# Editing a minibinder against a substrate-binding periplasmic protein

Our target was a substrate-binding periplasmic protein from Betaproteobacteria.

Target sequence: MVVDTSAVMPEARIEGRRVLDGLHADLGAALARRLGRPVQMLALPRKRIAQALQSGEADLVCDYQSAWLPGPFAWSRAFIPDQTVLVTAAATPAPAGLAAVAGQPVGTVLGYAYPEVAAALGSGLVRDDAPDAVANLRKLELGRVPHVVTGRRLLDYQRRVGSFKLALHPPLVVAEVLGQCGLSPRSGVTLKALNAAIQGMVAEGELGRILGKYR

Starting binder sequence: SMTPGEKAARMDRLEAQAQDLMRQMAEVMRQMADGGISKGEQQRLLKEFARLKRAHYRVFLKTLRLMM

The two are predicted to dock like this:
Amino acid sequence: MVVDTSAVMPEARIEGRRVLDGLHADLGAALARRLGRPVQMLALPRKRIAQALQSGEADLVCDYQSAWLPGPFAWSRAFIPDQTVLVTAAATPAPAGLAAVAGQPVGTVLGYAYPEVAAALGSGLVRDDAPDAVANLRKLELGRVPHVVTGRRLLDYQRRVGSFKLALHPPLVVAEVLGQCGLSPRSGVTLKALNAAIQGMVAEGELGRILGKYR
Amino acid sequence: SMTPGEKAARMDRLEAQAQDLMRQMAEVMRQMADGGISKGEQQRLLKEFARLKRAHYRVFLKTLRLMM
């Protein structure tokens, strides 16, 4: 399984080219066991992931969305729910809805499209990009932006482990996000077998236990 | 209540719906990557992508209920 080297906890803890911990490591191990294959984690820059799948260097990538990775890949059932949320520092007046932040700086991650935010705000979307999601939350914590768009699982994890401590208004849900696995055309793993492994993880409660570690 | 065969057939139909929605979302992303589109066209495509994503989420919820 391949993982983006820019991933941060709870998704992955990466040192150099090694995936040491996180949601993606646990998913890789669980899928490999159910597929009857050895687990091998491969960390690559995001722009190299499509080629690694096409060549067969990696069998699959998980926690991805099919629309964001074009290529000759088969895509699993969706099984990794998350939310895109707008968060606002408690010292800032709470926005009544997403439209209320038009013209205000919104902390975002460079390279992410945020189609629901862009659709709601149009030209009123004022992006303040950070290199990753942790740096994005830090901008809010430092008072550099009044609002941030981020993933709910990452936010909840960073708060629980004490890495993010700023008081917030209740998060405003912007979108439901669904993670899937993309399968290499050169893999010996069939899409049917991958989907059966995912269905087993859901039905037997293994997926719920894995996700629960990273809330 | 459904028989196991009826449940499997419903799961297959839901998967076909999900695959179709994913194809439509990929096509919208392809159109948005076209350098010749106007800002108005991009805004319309962004709204269409958001609508498809919500529809995919509804199919996911139905699928999840059958898996559990």

Every structure and outcome here came from a model's prediction, not from an experiment.

## Trial 1: lysine 53 to glutamine, methionine 67 to isoleucine

The first edits were lysine 53 to glutamine and methionine 67 to isoleucine, and the predicted verdict was strongly destabilizing for binding. Our comparison was always with the template, the best design so far, which here was the starting binder.

Both positions sat on the binder's second helix. Lys53 had formed a salt bridge with the target's Glu116, and Met67 had rested against the target's Gln199 and Val202. The variant docked differently, with Gln53 hydrogen-bonded to the backbone of target Val174 and Ile67 against target Pro81 and Leu207. We could not assign the loss to either edit alone, and neither was kept.

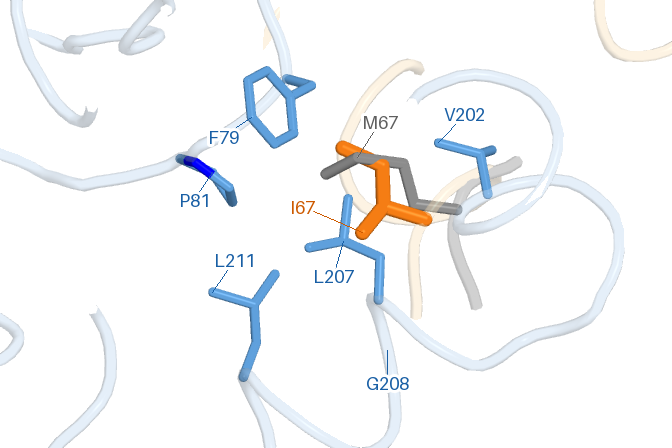
Methionine 67 (gray) to isoleucine (orange), with the old binder laid onto the new pose and target residues including Pro81, Val202 and Leu207 in blue. Dashes in these pictures mark polar contacts in a single prediction; the text counts only contacts that most of the models share.

## Trial 2: glutamate 15 to leucine

Taken on its own, glutamate 15 to leucine appeared in the prediction to disfavor binding heavily. Glu15, on the binder's first helix, had lain against the target's Arg77 and paired with its positive charge. With leucine there, the binder could not be placed reliably. Leucine's side chain makes neither salt bridges nor hydrogen bonds, so the edit may have removed an anchor without supplying a substitute. The template stood.

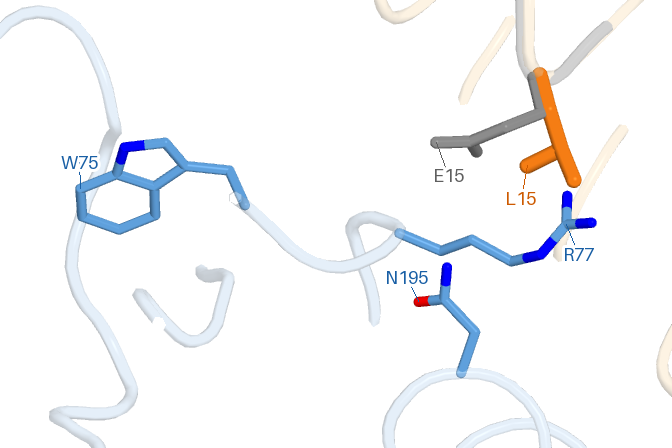
Glutamate 15 to leucine, with the variant laid onto the earlier pose beside target Trp75, Arg77 and Asn195.

## Trial 3: tyrosine 57 to arginine

The binder with tyrosine 57 to arginine was expected to bind far less avidly than the template. From the second helix, Tyr57 had covered the target's strand residues Glu176 and Leu178. Arginine made a salt bridge to Glu176, but it lost Leu178 and the binder shifted its pose. A new charge pair was apparently a poor exchange for a broad ring against a hydrophobic side chain, and the edit was dropped.

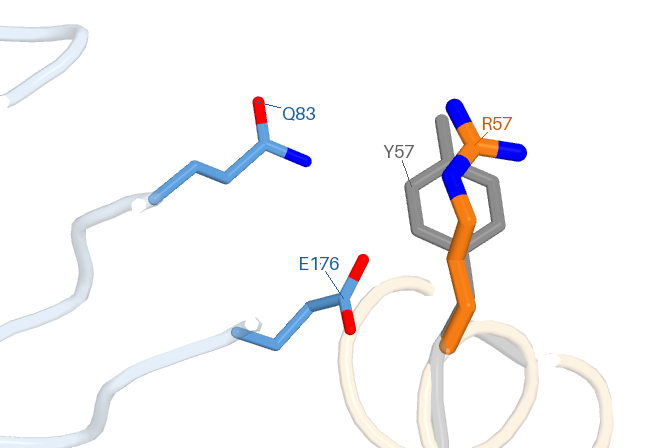
Tyrosine 57 to arginine near target Gln83 and Glu176, with the old binder laid onto the new pose.

## Trial 4: methionine 67 to histidine

When methionine 67 to histidine was applied, the hold on the target was predicted to weaken. Where the binder's methionine had settled against target Gln199 and Val202, histidine only grazed Gln199. A rigid, polar ring probably followed that helical surface less well than a long, flexible, nonpolar chain. Methionine stayed.

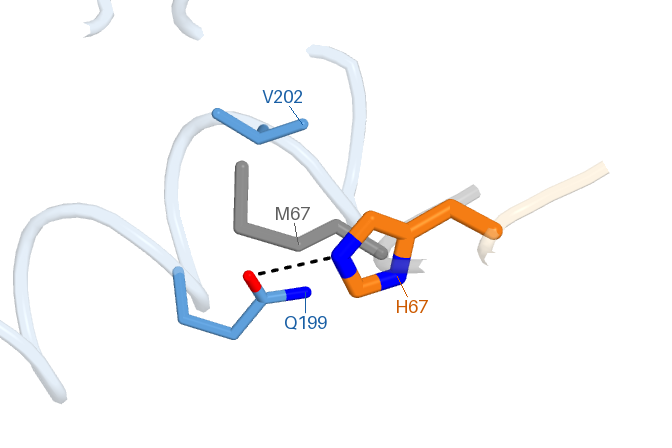
Methionine 67 to histidine beside target Gln199 and Val202.

## Trial 5: tyrosine 57 to asparagine

In terms of predicted binding, tyrosine 57 to asparagine was a large step backward from the template. No dependable pose emerged, so we had no new contacts to inspect. Small, polar asparagine presumably could not span target Glu176 and Leu178 as the ring had. Together with the arginine result, this suggested a need for a broad, largely nonpolar surface, and tyrosine remained.

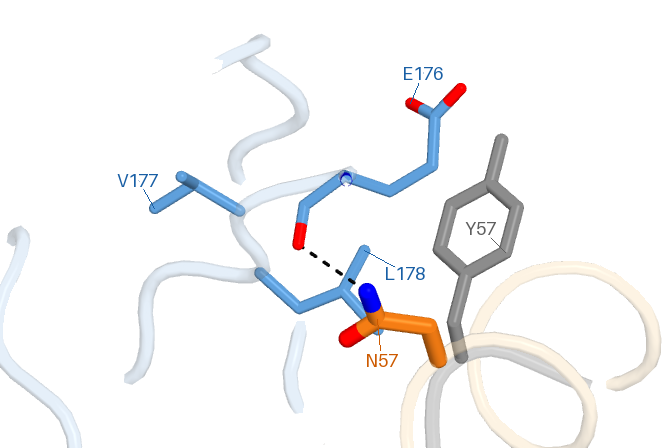
Tyrosine 57 to asparagine with target Glu176, Val177 and Leu178.

## Trial 6: glutamate 15 to glutamine, methionine 29 to arginine

This variant combined glutamate 15 to glutamine with methionine 29 to arginine, and the computed verdict was severely destabilizing for binding. Again the binder's placement was uncertain. Glutamine removed the charge that had paired with target Arg77, while arginine added one farther along the first helix, where Met29 had touched target Ala67. Either could have done the damage, and both were discarded.

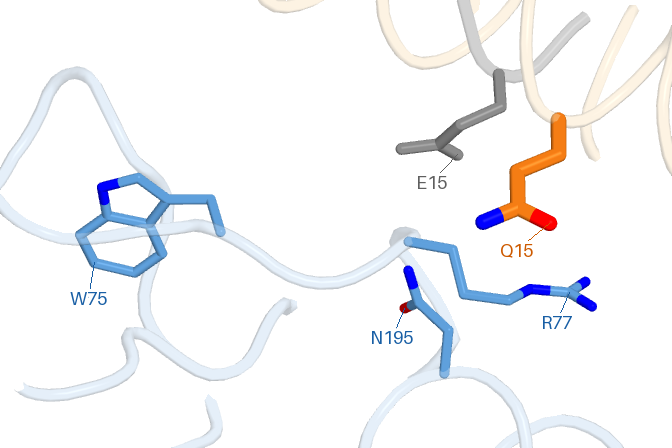
Glutamate 15 to glutamine with target Trp75, Arg77 and Asn195.

## Trial 7: glutamate 15 to aspartate

By itself, glutamate 15 to aspartate appeared to favor binding in the model. Aspartate preserved both the packing and the salt bridge with target Arg77, using a side chain one carbon shorter. Elsewhere, the binder's Met11 came against Arg77, while its Met29 left target Ala67. The shorter acid may have seated this end of the helix more snugly against the arginine. This variant became the template.

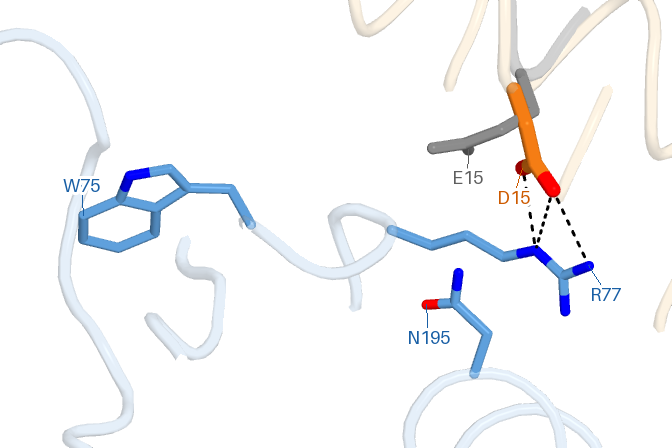
Glutamate 15 to aspartate beside target Trp75, Arg77 and Asn195.

## Trial 8: alanine 50 to valine, lysine 53 to glutamine

The binder with alanine 50 to valine and lysine 53 to glutamine was expected to bind more avidly than the template. These positions, a turn apart on the second helix, both faced target Glu116. Ala50 had hardly reached it, whereas the larger valine packed against it. Gln53 stayed in contact and replaced the salt bridge with a hydrogen bond, and the binder's Met22 picked up target Gln180.

Recall that the same glutamine edit had been part of a large loss in the first trial, with a different partner and template. Valine may have filled a gap here, but no variant separated its contribution from glutamine's. Both edits were carried forward.

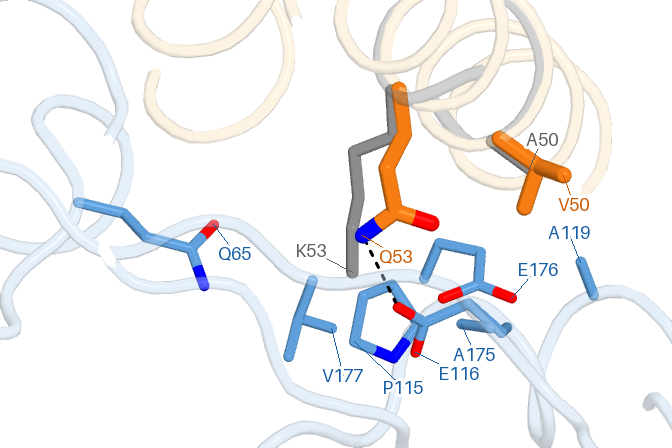
Alanine 50 to valine and lysine 53 to glutamine among target residues including Gln65, Pro115, Glu116 and Ala119.

## Trial 9: methionine 29 to tryptophan

With methionine 29 to tryptophan applied, modelled binding persisted about unchanged. In this template the binder's Met29 again touched target Ala67. Tryptophan kept that contact and spread onto target Trp68, Ala113 and Pro115. Notice that covering more surface brought no clear benefit, for reasons the contacts did not reveal. The edit was not adopted.

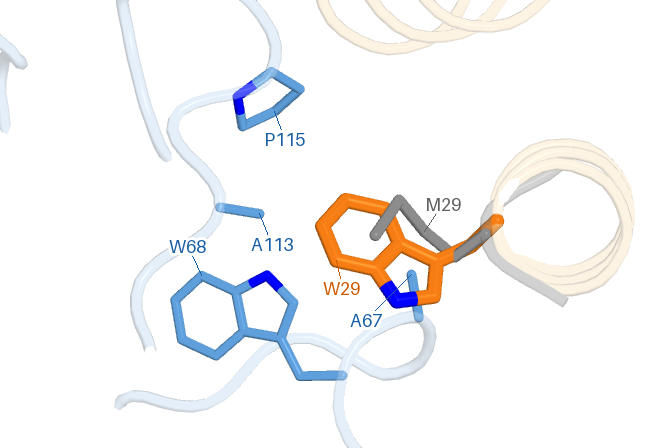
Methionine 29 to tryptophan with target Ala67, Trp68, Ala113 and Pro115.

## Trial 10: leucine 46 to tyrosine, methionine 67 to leucine

For predicted binding, leucine 46 to tyrosine with methionine 67 to leucine was a step backward. Both second-helix positions kept their target partners: Pro115, Ala118 and Ala119 for Tyr46, and Gln199 and Val202 for Leu67. The binder's Lys47 reached target Ala119, but its Met22 came away from target Trp75. Altered side-chain shapes may have disturbed the fit at a distance, though we could not tell which edit mattered. The template was retained.

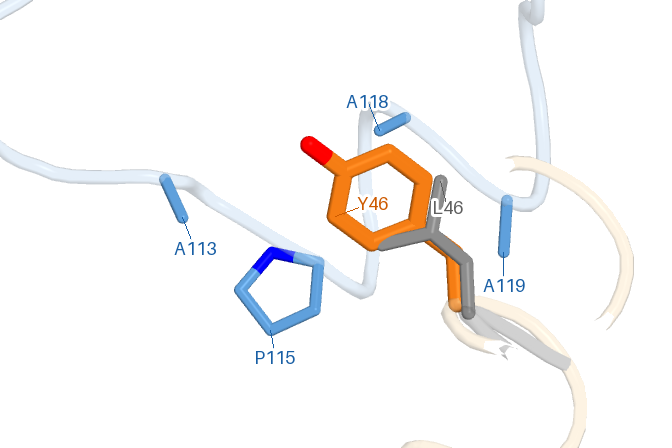
Leucine 46 to tyrosine with target Ala113, Pro115, Ala118 and Ala119.

## Trial 11: phenylalanine 60 to serine

Here the change was phenylalanine 60 to serine, and the predicted verdict was stabilizing for binding. The ring, on the second helix, had lain against target Ala78, Pro81 and Leu178, while serine merely brushed Ala78 and Leu178.

Now consider the rest of the interface. The binder's Met22 gained target Ser66 and lost Gln180, its Val50 gained target Pro115, and its Tyr57 gained target Val177. Hydrogen bonds disappeared between binder Gln19 and the backbone of target Trp75, and between binder Gln53 and target Glu116. One reading was that removing a bulky ring let the helices settle into better packing overall. Serine entered the template.

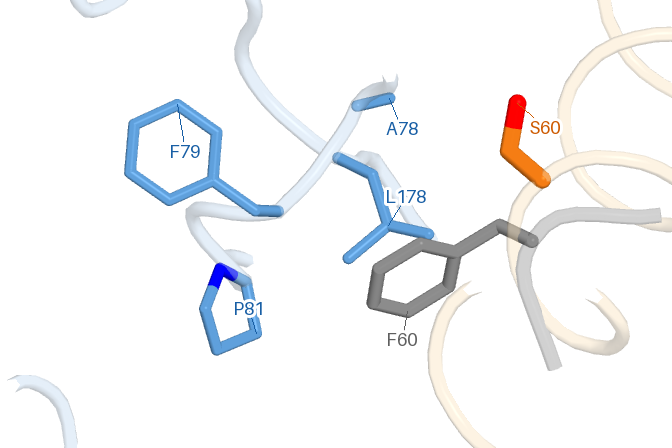
Phenylalanine 60 to serine beside target Ala78, Phe79, Pro81 and Leu178.

## Trial 12: aspartate 15 to tyrosine, glutamine 43 to methionine

Taken together, aspartate 15 to tyrosine and glutamine 43 to methionine appeared roughly neutral for computed binding. Tyr15 gave up the salt bridge, but it lay against target Ser76, Arg77 and Leu191 and hydrogen-bonded to Asn195 and the backbone of Trp75. Meanwhile the binder's Asp12 took over the salt bridge to Arg77, and its Met11 also engaged that arginine. Such compensation might explain why tyrosine was tolerated where leucine, in an earlier template, was not.

On the second helix, Met43 traded hydrogen bonds to the target backbone at Ala118 and Ala119 for packing against Ala119, and binder Met67 lost target Ile198. Neither edit was kept.

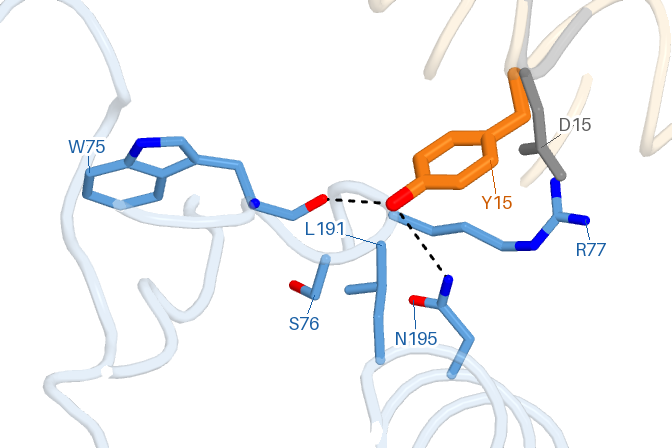
Aspartate 15 to tyrosine with target Trp75, Ser76, Arg77, Leu191 and Asn195.

## Trial 13: glutamine 43 to methionine

The binder with only glutamine 43 to methionine was expected to bind about as avidly as the template. Once more, nonpolar contact with target Ala119 replaced the backbone hydrogen bonds, apparently an even trade. That implied the tyrosine in the previous trial had also been close to neutral. Glutamine stayed.

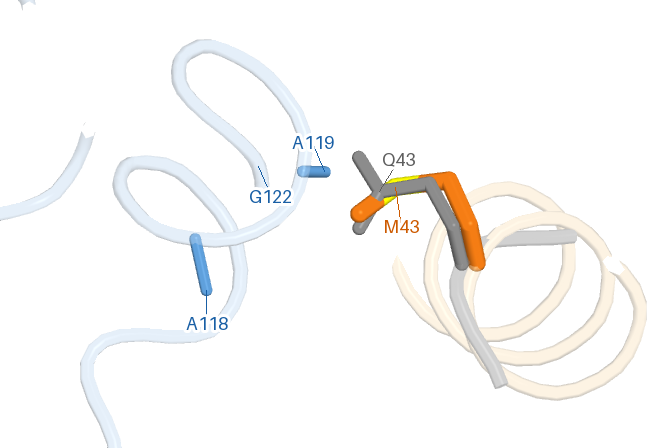
Glutamine 43 to methionine near target Ala118, Ala119 and Gly122.

## Trial 14: leucine 64 to valine

When leucine 64 to valine was applied, the predicted hold on the target remained much the same. Leu64, late in the second helix, had nestled against target Phe79, Leu178 and Val202. The shorter valine only skimmed these and Ala78, and binder Met67 lost target Arg77. The contacts did not explain why this cost so little. The template kept leucine.

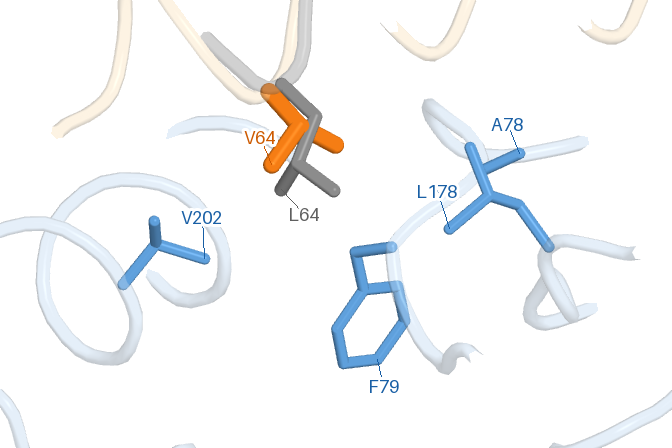
Leucine 64 to valine with target Ala78, Phe79, Leu178 and Val202.

## Trial 15: methionine 11 to tyrosine, lysine 39 to isoleucine

In terms of modelled binding, methionine 11 to tyrosine with lysine 39 to isoleucine was a step down from the template. The binder's Met11 had lightly touched target Arg77 and Gln199, and tyrosine packed against Arg77 and hydrogen-bonded to it. Position 39 had no consistent target contact before or after.

On the second helix, Met68 gained target Val202, but Leu64 lost target Leu178 and Met67 lost target Ile198. Those losses may have outweighed the gains, and either edit could have caused them. Both were left behind.

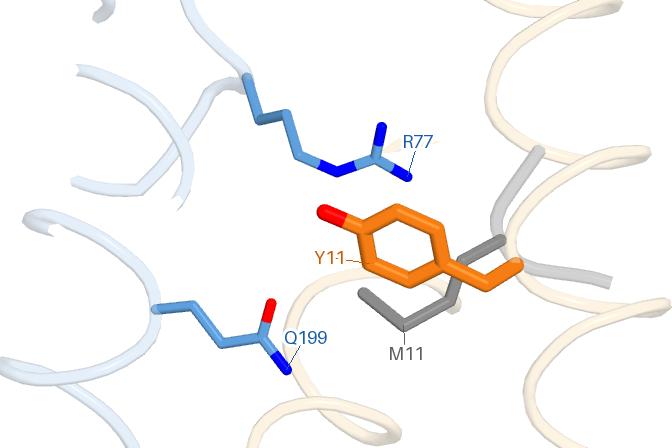
Methionine 11 to tyrosine beside target Arg77 and Gln199.

## Trial 16: glutamine 53 to leucine

The edit was glutamine 53 to leucine, and the predicted verdict was about neutral for binding. By now the binder's Gln53 made only glancing contact with target Gln65, Pro115 and Glu116. Leucine rested against Pro115 and binder Leu61 reached target Leu178, while binder Gln43 lost its hydrogen bond to target Ala118. These changes seemed to cancel, and the template stood.

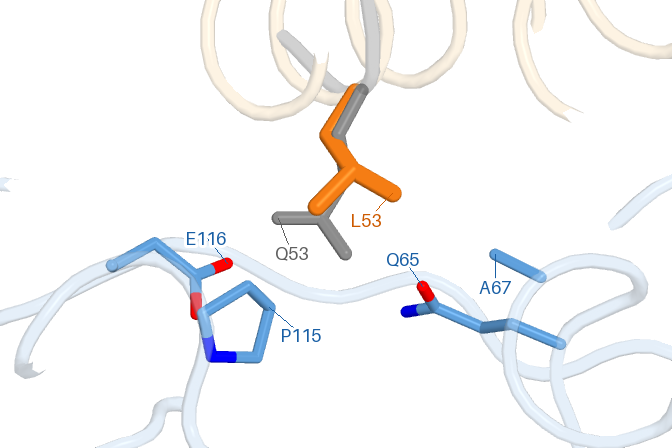
Glutamine 53 to leucine with target Gln65, Ala67, Pro115 and Glu116.

## Trial 17: tyrosine 57 to phenylalanine

On its own, tyrosine 57 to phenylalanine appeared essentially binding-neutral in the prediction. Phenylalanine covered target Glu176, Val177 and Leu178 just as tyrosine had. Set beside arginine and asparagine, this suggested that the ring mattered and its hydroxyl was dispensable. Tyrosine was retained.

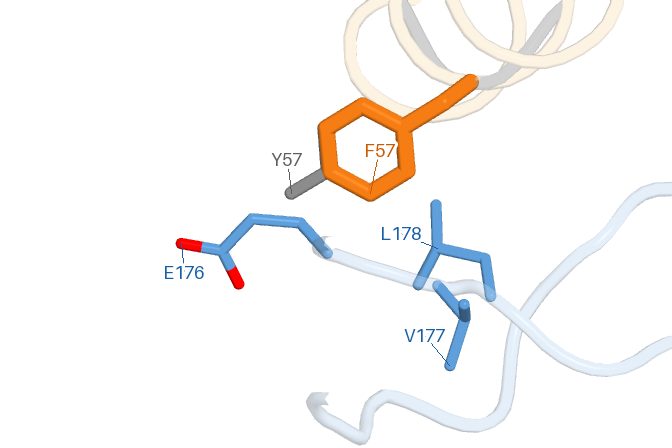
Tyrosine 57 to phenylalanine with target Glu176, Val177 and Leu178.

## The best design and what the target wanted

The best design came from trial 11. It carried glutamate 15 to aspartate, alanine 50 to valine, lysine 53 to glutamine and phenylalanine 60 to serine. It was predicted to bind far better than the starting binder, with a confidently modelled interface.

Final binder sequence: SMTPGEKAARMDRLDAQAQDLMRQMAEVMRQMADGGISKGEQQRLLKEFVRLQRAHYRVSLKTLRLMM

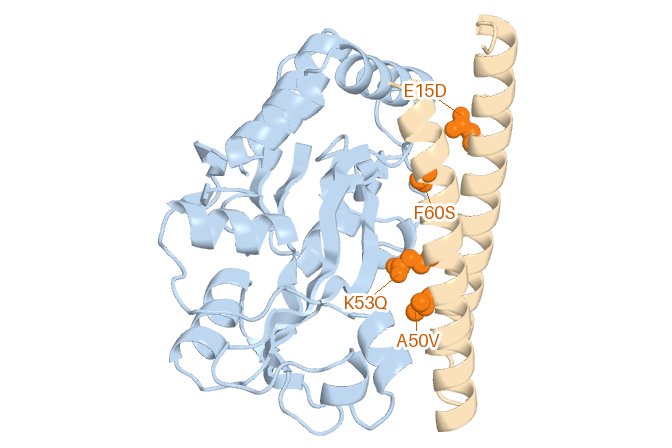
The final complex, with the target pale blue, the binder pale orange and side chains that differ from the start as orange spheres.

So what did the predictions favor? On the binder's first helix, they favored an acid paired with target Arg77, with aspartate preferred over glutamate at position 15, while Met22 lay against target Ser66 and Trp75. On the second helix, nonpolar Leu46, Phe49 and Val50 covered the target surface around Pro115. The predictions also favored an aromatic ring at 57 over target Glu176 to Leu178, small serine over phenylalanine at 60, and flexible methionine at 67 against target Arg77, Ile198, Gln199 and Val202. The binder's Thr63 and Leu64 added packing nearby.

There was latitude for tryptophan at binder position 29, methionine at 43, leucine at 53 and valine at 64. The predictions argued against leaving target Arg77 without an acidic partner, replacing the binder's ring at 57 with a charged or small polar side chain, and putting histidine at 67.